Designing an antibody Fv against a YdaS family helix-turn-helix protein

A tyrosine at the end of a helix, with a phenylalanine in the loop just beyond, gives this site its character. The pair belongs to our target, a YdaS family helix-turn-helix protein from Sutterellaceae.

The target sequence: MELSDYWHSLPLAEKERFAKDCGVSKGHMSNVVYGFRKASAELAIKIEKRSRGLVRREKVAPHVEW

The starting Fv: VH: QVQLQQSGAEVKKPGESLKISCKGSGYTFTNYFIGWVRQMPGKGLEWMGIIQPEESLTRYSPSFQGQVTISADKSISTAYMQWSSLKASDTAMYYCARADDDYVVPGSKNPAGQFQIWGQGTMVTVSS VL: DIQMTQSPSTLSASVGDRVTITCRASQSRGRYLAWYQQKPGKAPKLLIYQATKLLSGVPSRFSGSESGTEFTLTISSLQPDDFATYYCQQRDKAFYTFGQGTKLEIK

Numbering runs sequentially along each chain. Residues marked VH or VL are the antibody's, and all others are the target's. Every structure and effect here is computed, and none has been confirmed by experiment.

At the outset, Tyr34 and Phe36 are surrounded by CDR-H1, CDR-H2 and CDR-L3. CDR-H3 reaches His8, Leu12, Lys15 and Lys26, while CDR-L1 meets Ser4 and Asp5. Each round mutates the best design so far, which we call the reference.

Round 1. With VH D102N/VL K93G engineered in, the target is predicted to find a tighter partner. In CDR-H3, VH Asn102 keeps the aspartate's packing on Leu12 but gives up its salt bridges to Lys15 and Lys26. In CDR-L3, trimming lysine to glycine removes most of a contact with Tyr34. Lost contacts do not explain a gain, and we cannot credit either mutation alone. Both go into the reference.

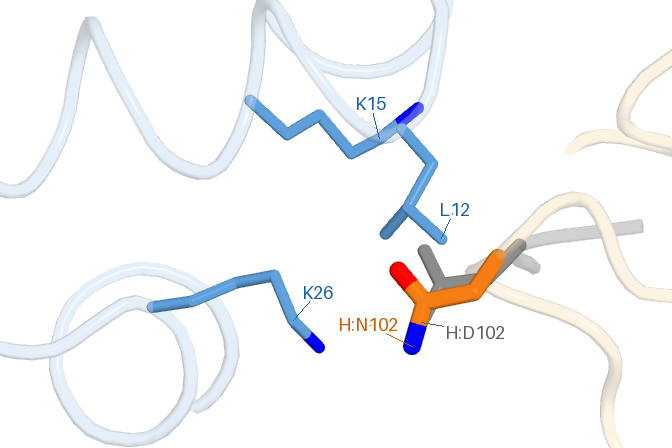
VH D102N beside Leu12, Lys15 and Lys26, with the old side chain gray, the new one orange and target residues blue. These views use one predicted model apiece and draw its polar contacts as dashes; the text counts only contacts that most of the models share.

Round 2. The modelled interface for VH F33Y is far better than that of the reference. The CDR-H1 ring still packs on Tyr34 and Phe36, and the residue now hydrogen bonds to Ser30 and Asn31, through both backbone and side chains. VH Gln52 loses its contacts with Asn31 and Phe36. The added hydroxyl apparently more than repays that, satisfying polar groups beside the aromatic patch. We carry the tyrosine forward.

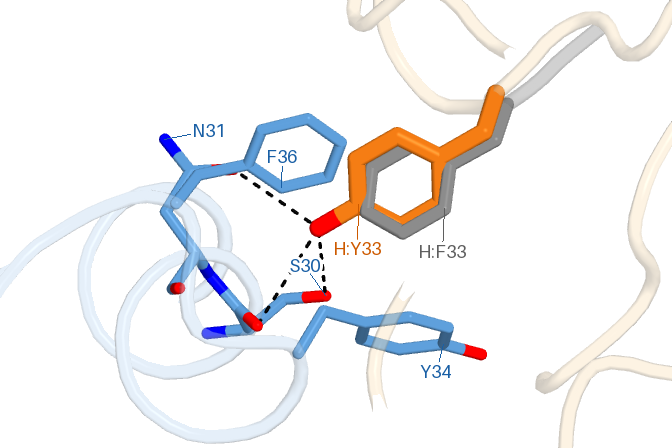
VH F33Y with Ser30, Asn31, Tyr34 and Phe36.

Round 3. VH Y33W brings a large loss in predicted affinity. The model cannot place this complex with confidence, so there are no new contacts to read. Tryptophan is bulkier and lacks the hydroxyl, and it probably cannot reproduce the tyrosine's fit against Ser30 and Asn31.

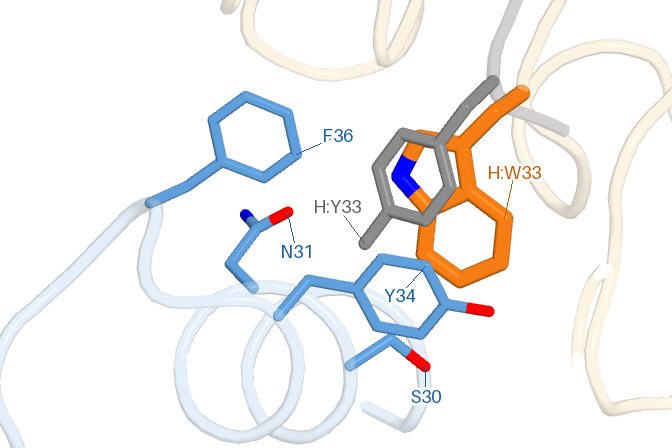
VH Y33W with Ser30, Asn31, Tyr34 and Phe36.

Round 4. Between the reference and VH R59N/VL A94V, the better predicted binder is the reference, by far. In CDR-H2, VH Arg59 bonds to the Gly35 backbone and packs on Phe36, whereas the shorter asparagine loses the bond and only grazes the ring. VL Val94 keeps the alanine's backbone bond and Phe36 contact, and adds packing on Tyr34. Elsewhere some packing appears, but VL Arg91 lets go of His8. Losing the arginine's reach is a plausible cause, though the valine may contribute.

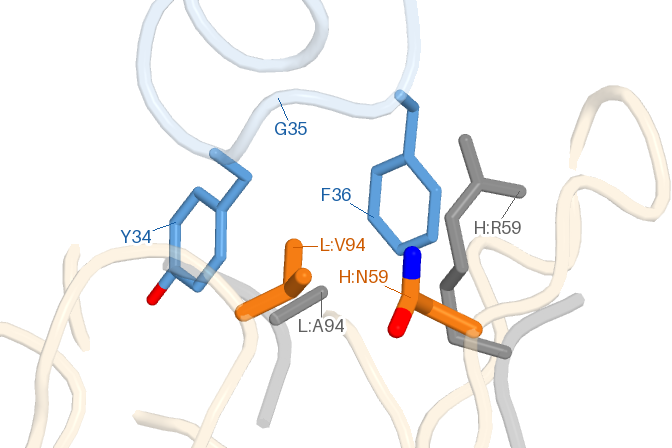
VL A94V and VH R59N around Tyr34, Gly35 and Phe36.

Round 5. For VL Y96D, the prediction is a steep drop in affinity. This CDR-L3 tyrosine only brushes Tyr34, and aspartate makes no lasting contact. The surroundings shift, however: VH Asn110 and VL Arg91 both lose hydrogen bonds to His8, while new contacts, including a salt bridge from VL Arg29 to Asp5, fail to compensate. The ring may support the neighboring loops.

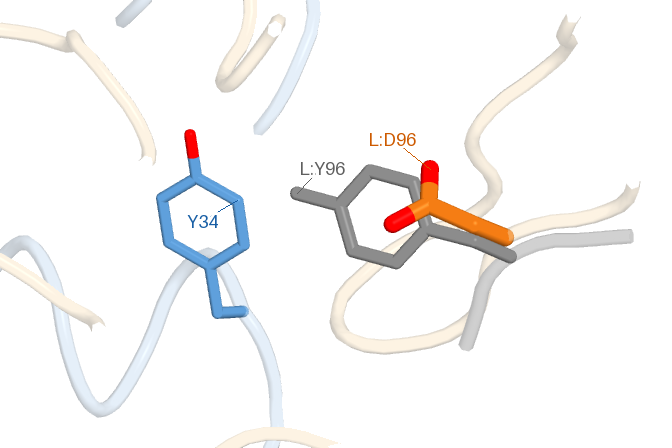
VL Y96D near Tyr34.

Round 6. Introduce VH D101W/Y103H, and the target is expected to find a much looser partner. No reliable pose emerges. In the reference, VH Asp101 hydrogen bonds to His8 and, through its backbone, to Lys15, while VH Tyr103 has no steady contact. That makes the bulky replacement of a small polar anchor the likelier culprit, although the pair is not separated.

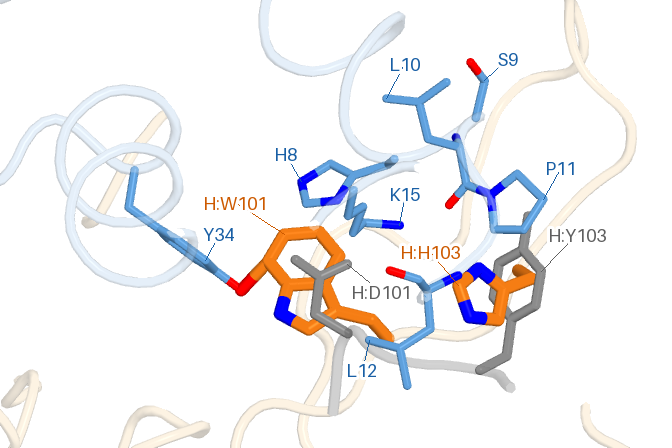
VH D101W/Y103H with His8, Ser9, Leu12, Lys15 and Tyr34.

Round 7. VH E55Q/L57S gives a computed interface much worse than the reference's, and its pose is uncertain. In CDR-H2, VH Glu55 bonds to Asn31 and forms a salt bridge with Arg37, while VH Leu57 packs on Phe36 and Arg37. Glutamine removes the charge and serine most of the hydrophobic surface, so the pair probably weakens two holds on the same target loop.

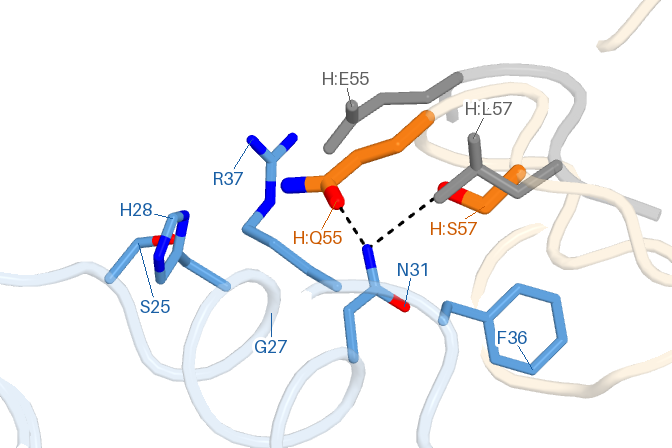
VH E55Q/L57S with Asn31, Phe36 and Arg37.

Round 8. VH N102S/G113R shows a large loss in computed affinity, again without a trustworthy pose. Serine shortens the side chain that rests on Leu12, and arginine puts bulk and charge where a CDR-H3 glycine just skims Tyr34. Crowding is a reasonable guess, but either mutation could be responsible.

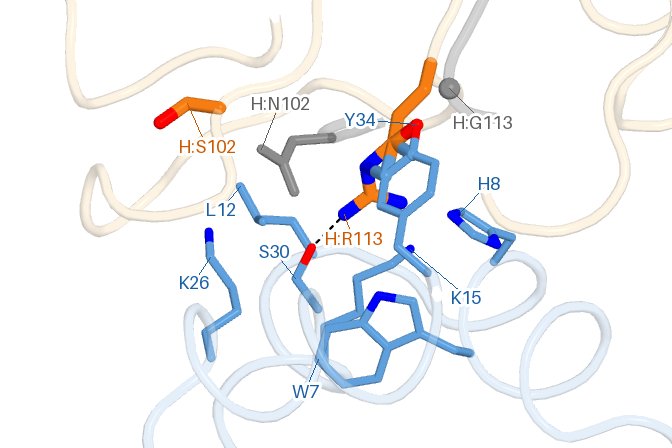
VH G113R and VH N102S with His8, Leu12, Lys15, Lys26 and Tyr34.

Round 9. Of VH Y33R and the reference, the model strongly prefers the reference. Arginine still packs on Tyr34 and Phe36 and bonds to the Ser30 and Asn31 side chains, but the bonds to their backbone disappear. VH Asn102 also leaves Leu12, while VH Asp101 gains packing on Tyr34. A flexible, charged chain seems a poor substitute for a rigid ring holding a hydroxyl in place.

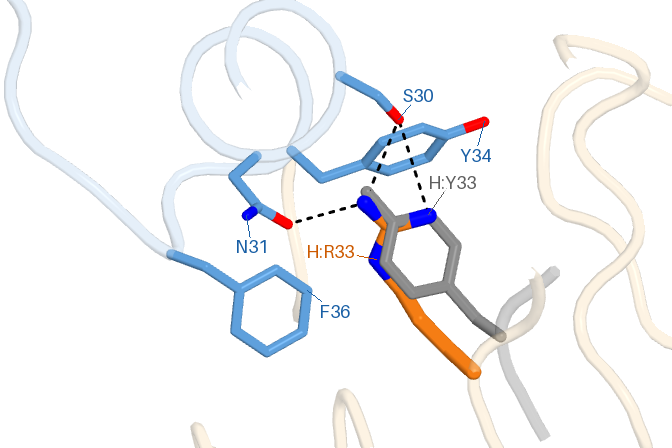
VH Y33R with Ser30, Asn31, Tyr34 and Phe36.

Round 10. The forecast for VH N110R/VL Y96I is a large loss of affinity, with no dependable pose. In the reference, VH Asn110 of CDR-H3 bonds to the His8 backbone, a geometry the longer arginine may not manage. Isoleucine also removes the VL Tyr96 ring near Tyr34, so we have two suspects.

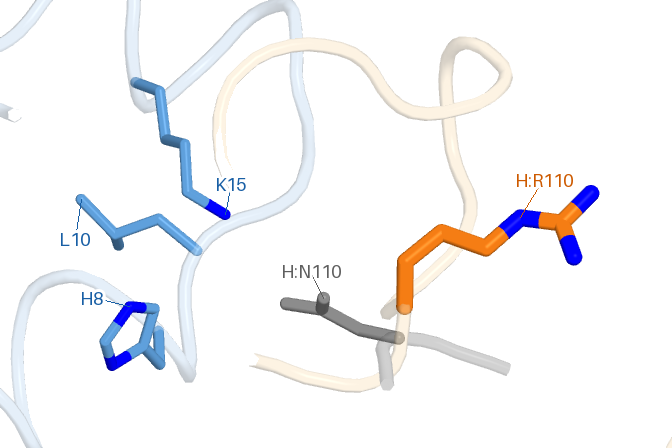
VH N110R with His8, Leu10 and Lys15.

Round 11. Given VH N31D/Q52E, the target is predicted to find a tighter partner. At VH position 31 in CDR-H1, neither residue makes steady contact. In CDR-H2, VH Glu52 touches the target's Asn31 less than the glutamine does. Contacts offer no explanation, though added negative charge may suit a site rich in lysine and arginine. The pair joins the reference.

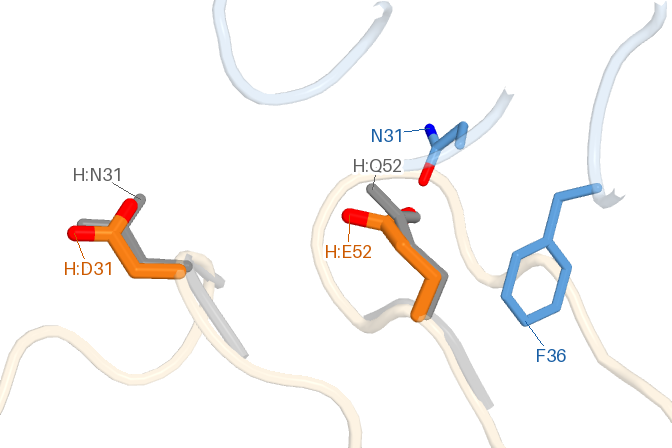
VH Q52E and VH N31D with the target's Asn31 and Phe36.

Round 12. The modelled interface for VH Y103T/P111L is about equal to that of the reference. In the updated reference, VH Tyr103 packs on Leu10 and Pro11 and bonds to the backbones of Ser9 and Leu12. Threonine loses all of this, and VH position 111 has no steady contact before or after. VL Arg91 gains bonds to Ser4 and Tyr34, which may offset the loss. We keep the reference.

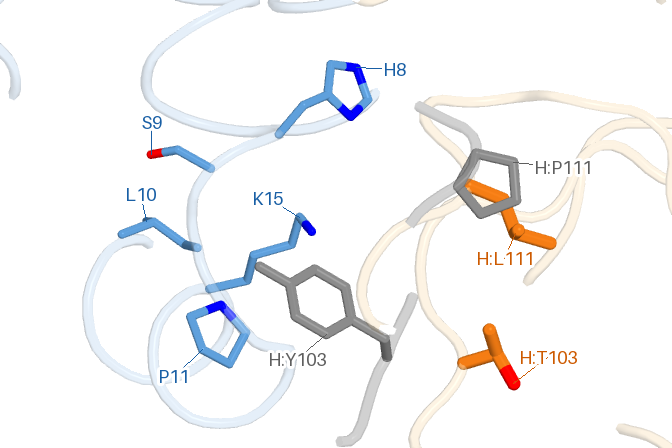
VH Y103T/P111L with Ser9, Leu10 and Pro11.

Round 13. VH Y33M/V104M comes out with a large loss in predicted affinity. VH Met33 preserves packing on Tyr34 and Phe36 but makes none of the hydrogen bonds to Ser30 and Asn31. VH Met104 packs on Leu12, where the valine only grazes Pro11, and VH Glu52 gains some packing. The missing bonds are the likely cost, consistent with round 2, although two mutations are involved.

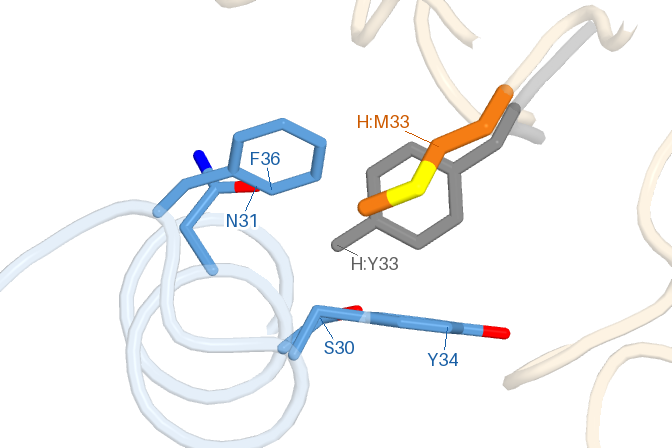
VH Y33M with Ser30, Asn31, Tyr34 and Phe36.

Round 14. Set VH N102L against the reference, and the reference is the far stronger predicted binder. Leucine keeps the Leu12 contact and even adds packing on Lys26, so contacts alone do not account for this. Perhaps a spot flanked by lysines needs a polar side chain, or asparagine helps shape the loop.

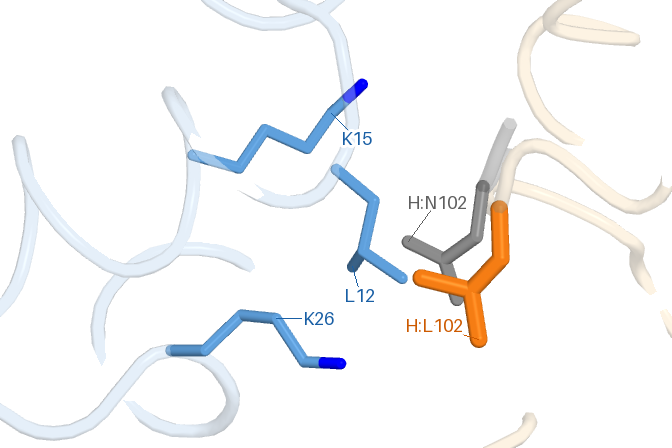
VH N102L with Leu12, Lys15 and Lys26.

Round 15. For VH V104P, we get essentially no change in predicted affinity. The valine's faint contact with Pro11 goes, and VH Pro106 packs there instead. This part of CDR-H3 appears able to trade one small contact for another. The reference stands.

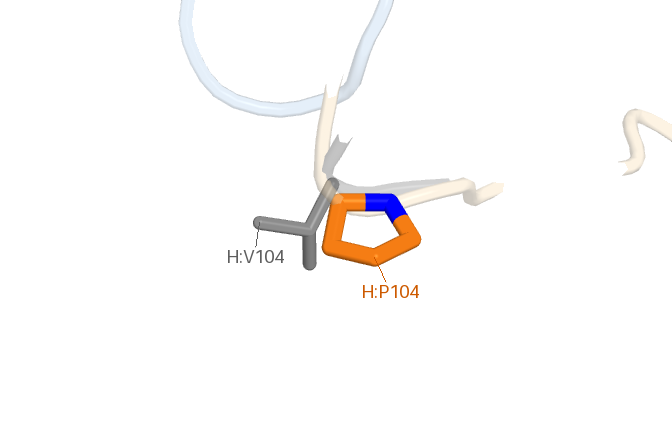
VH V104P, with no target residue near enough to draw.

Round 16. Build in VH D101A/VL Y96W, and the target is expected to find a far looser partner. VH Asp101 bonds to His8, Tyr34 and Lys15 in the current reference, whereas alanine holds none of them, and VH Asn102 slips off Leu12. VL Trp96 gains packing on Phe36. Losing the aspartate's network probably matters, but every variant that replaces VL Tyr96 also fares badly, so the blame remains open.

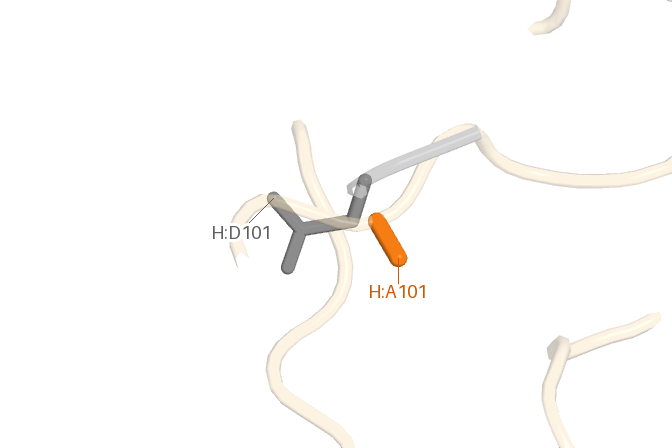
VH D101A, with the old binder laid onto the new pose and no target residue near enough to draw.

Round 17. The computed interface for VH Y103R/VL R91G is far worse than the reference's, and the model settles on no convincing pose. Glycine removes the CDR-L3 side chain that bonds to His8 and packs on Tyr34. Since VH Tyr103 is replaced without net cost in round 12, suspicion falls on losing VL Arg91, though a new arginine near Lys15 could also hurt.

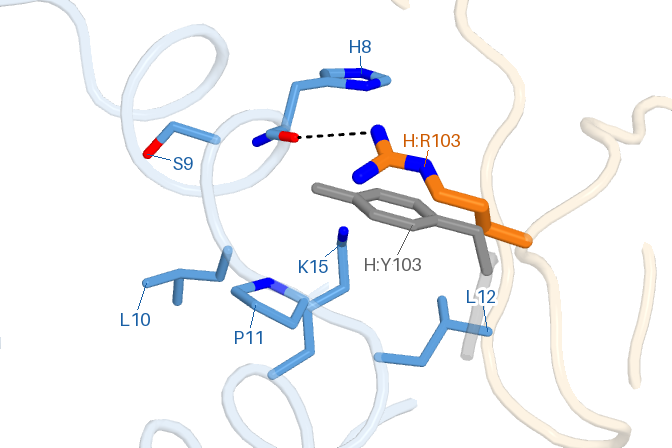
VH Y103R with Ser9, Leu10, Pro11, Leu12 and Lys15.

The best design overall is the reference from round 11, carrying VH N31D/F33Y/Q52E/D102N and VL K93G. It is predicted to bind far better than the starting Fv, with a confidently modelled interface.

Its sequence: VH: QVQLQQSGAEVKKPGESLKISCKGSGYTFTDYYIGWVRQMPGKGLEWMGIIEPEESLTRYSPSFQGQVTISADKSISTAYMQWSSLKASDTAMYYCARADDNYVVPGSKNPAGQFQIWGQGTMVTVSS VL: DIQMTQSPSTLSASVGDRVTITCRASQSRGRYLAWYQQKPGKAPKLLIYQATKLLSGVPSRFSGSESGTEFTLTISSLQPDDFATYYCQQRDGAFYTFGQGTKLEIK

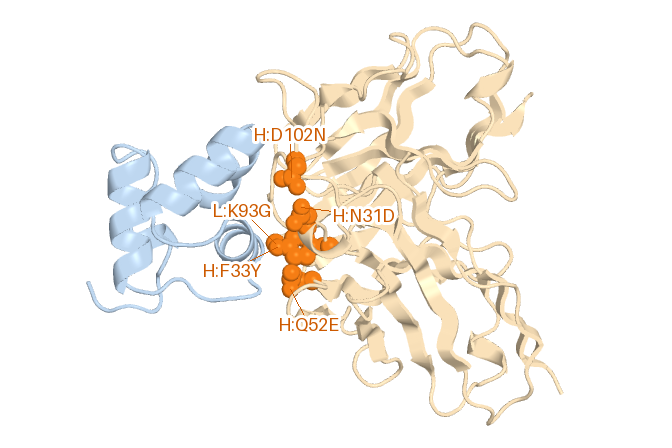
The final complex, with the target pale blue, the binder pale orange and side chains that differ from the start as orange spheres.

So what does this target want? Most clearly, the predictions favor tyrosine at VH 33, with a ring to pack on Tyr34 and Phe36 and a hydroxyl to reach Ser30 and Asn31. They also favor keeping VL Tyr96, despite its slight contact, and asparagine over leucine at VH 102.

On the less direct evidence of paired mutations, they favor an acid at VH 55 for Arg37, a hydrophobic side chain at VH 57 for Phe36, and a long arginine at VH 59 for the Gly35 backbone. Around His8 and Tyr34, they favor the hydrogen bonding of VH Asp101, VH Asn110 and VL Arg91. Acids at VH 31 and 52 help as a pair, and VH 103, 104 and 111 allow some latitude. VL Tyr32 on Ser4 and Asp5 remains untested.

The predictions argue against extra bulk or a lost hydroxyl at VH 33, and against trading polar anchors for hydrophobic packing. They also suggest caution with new arginines, since every variant that adds one fares much worse.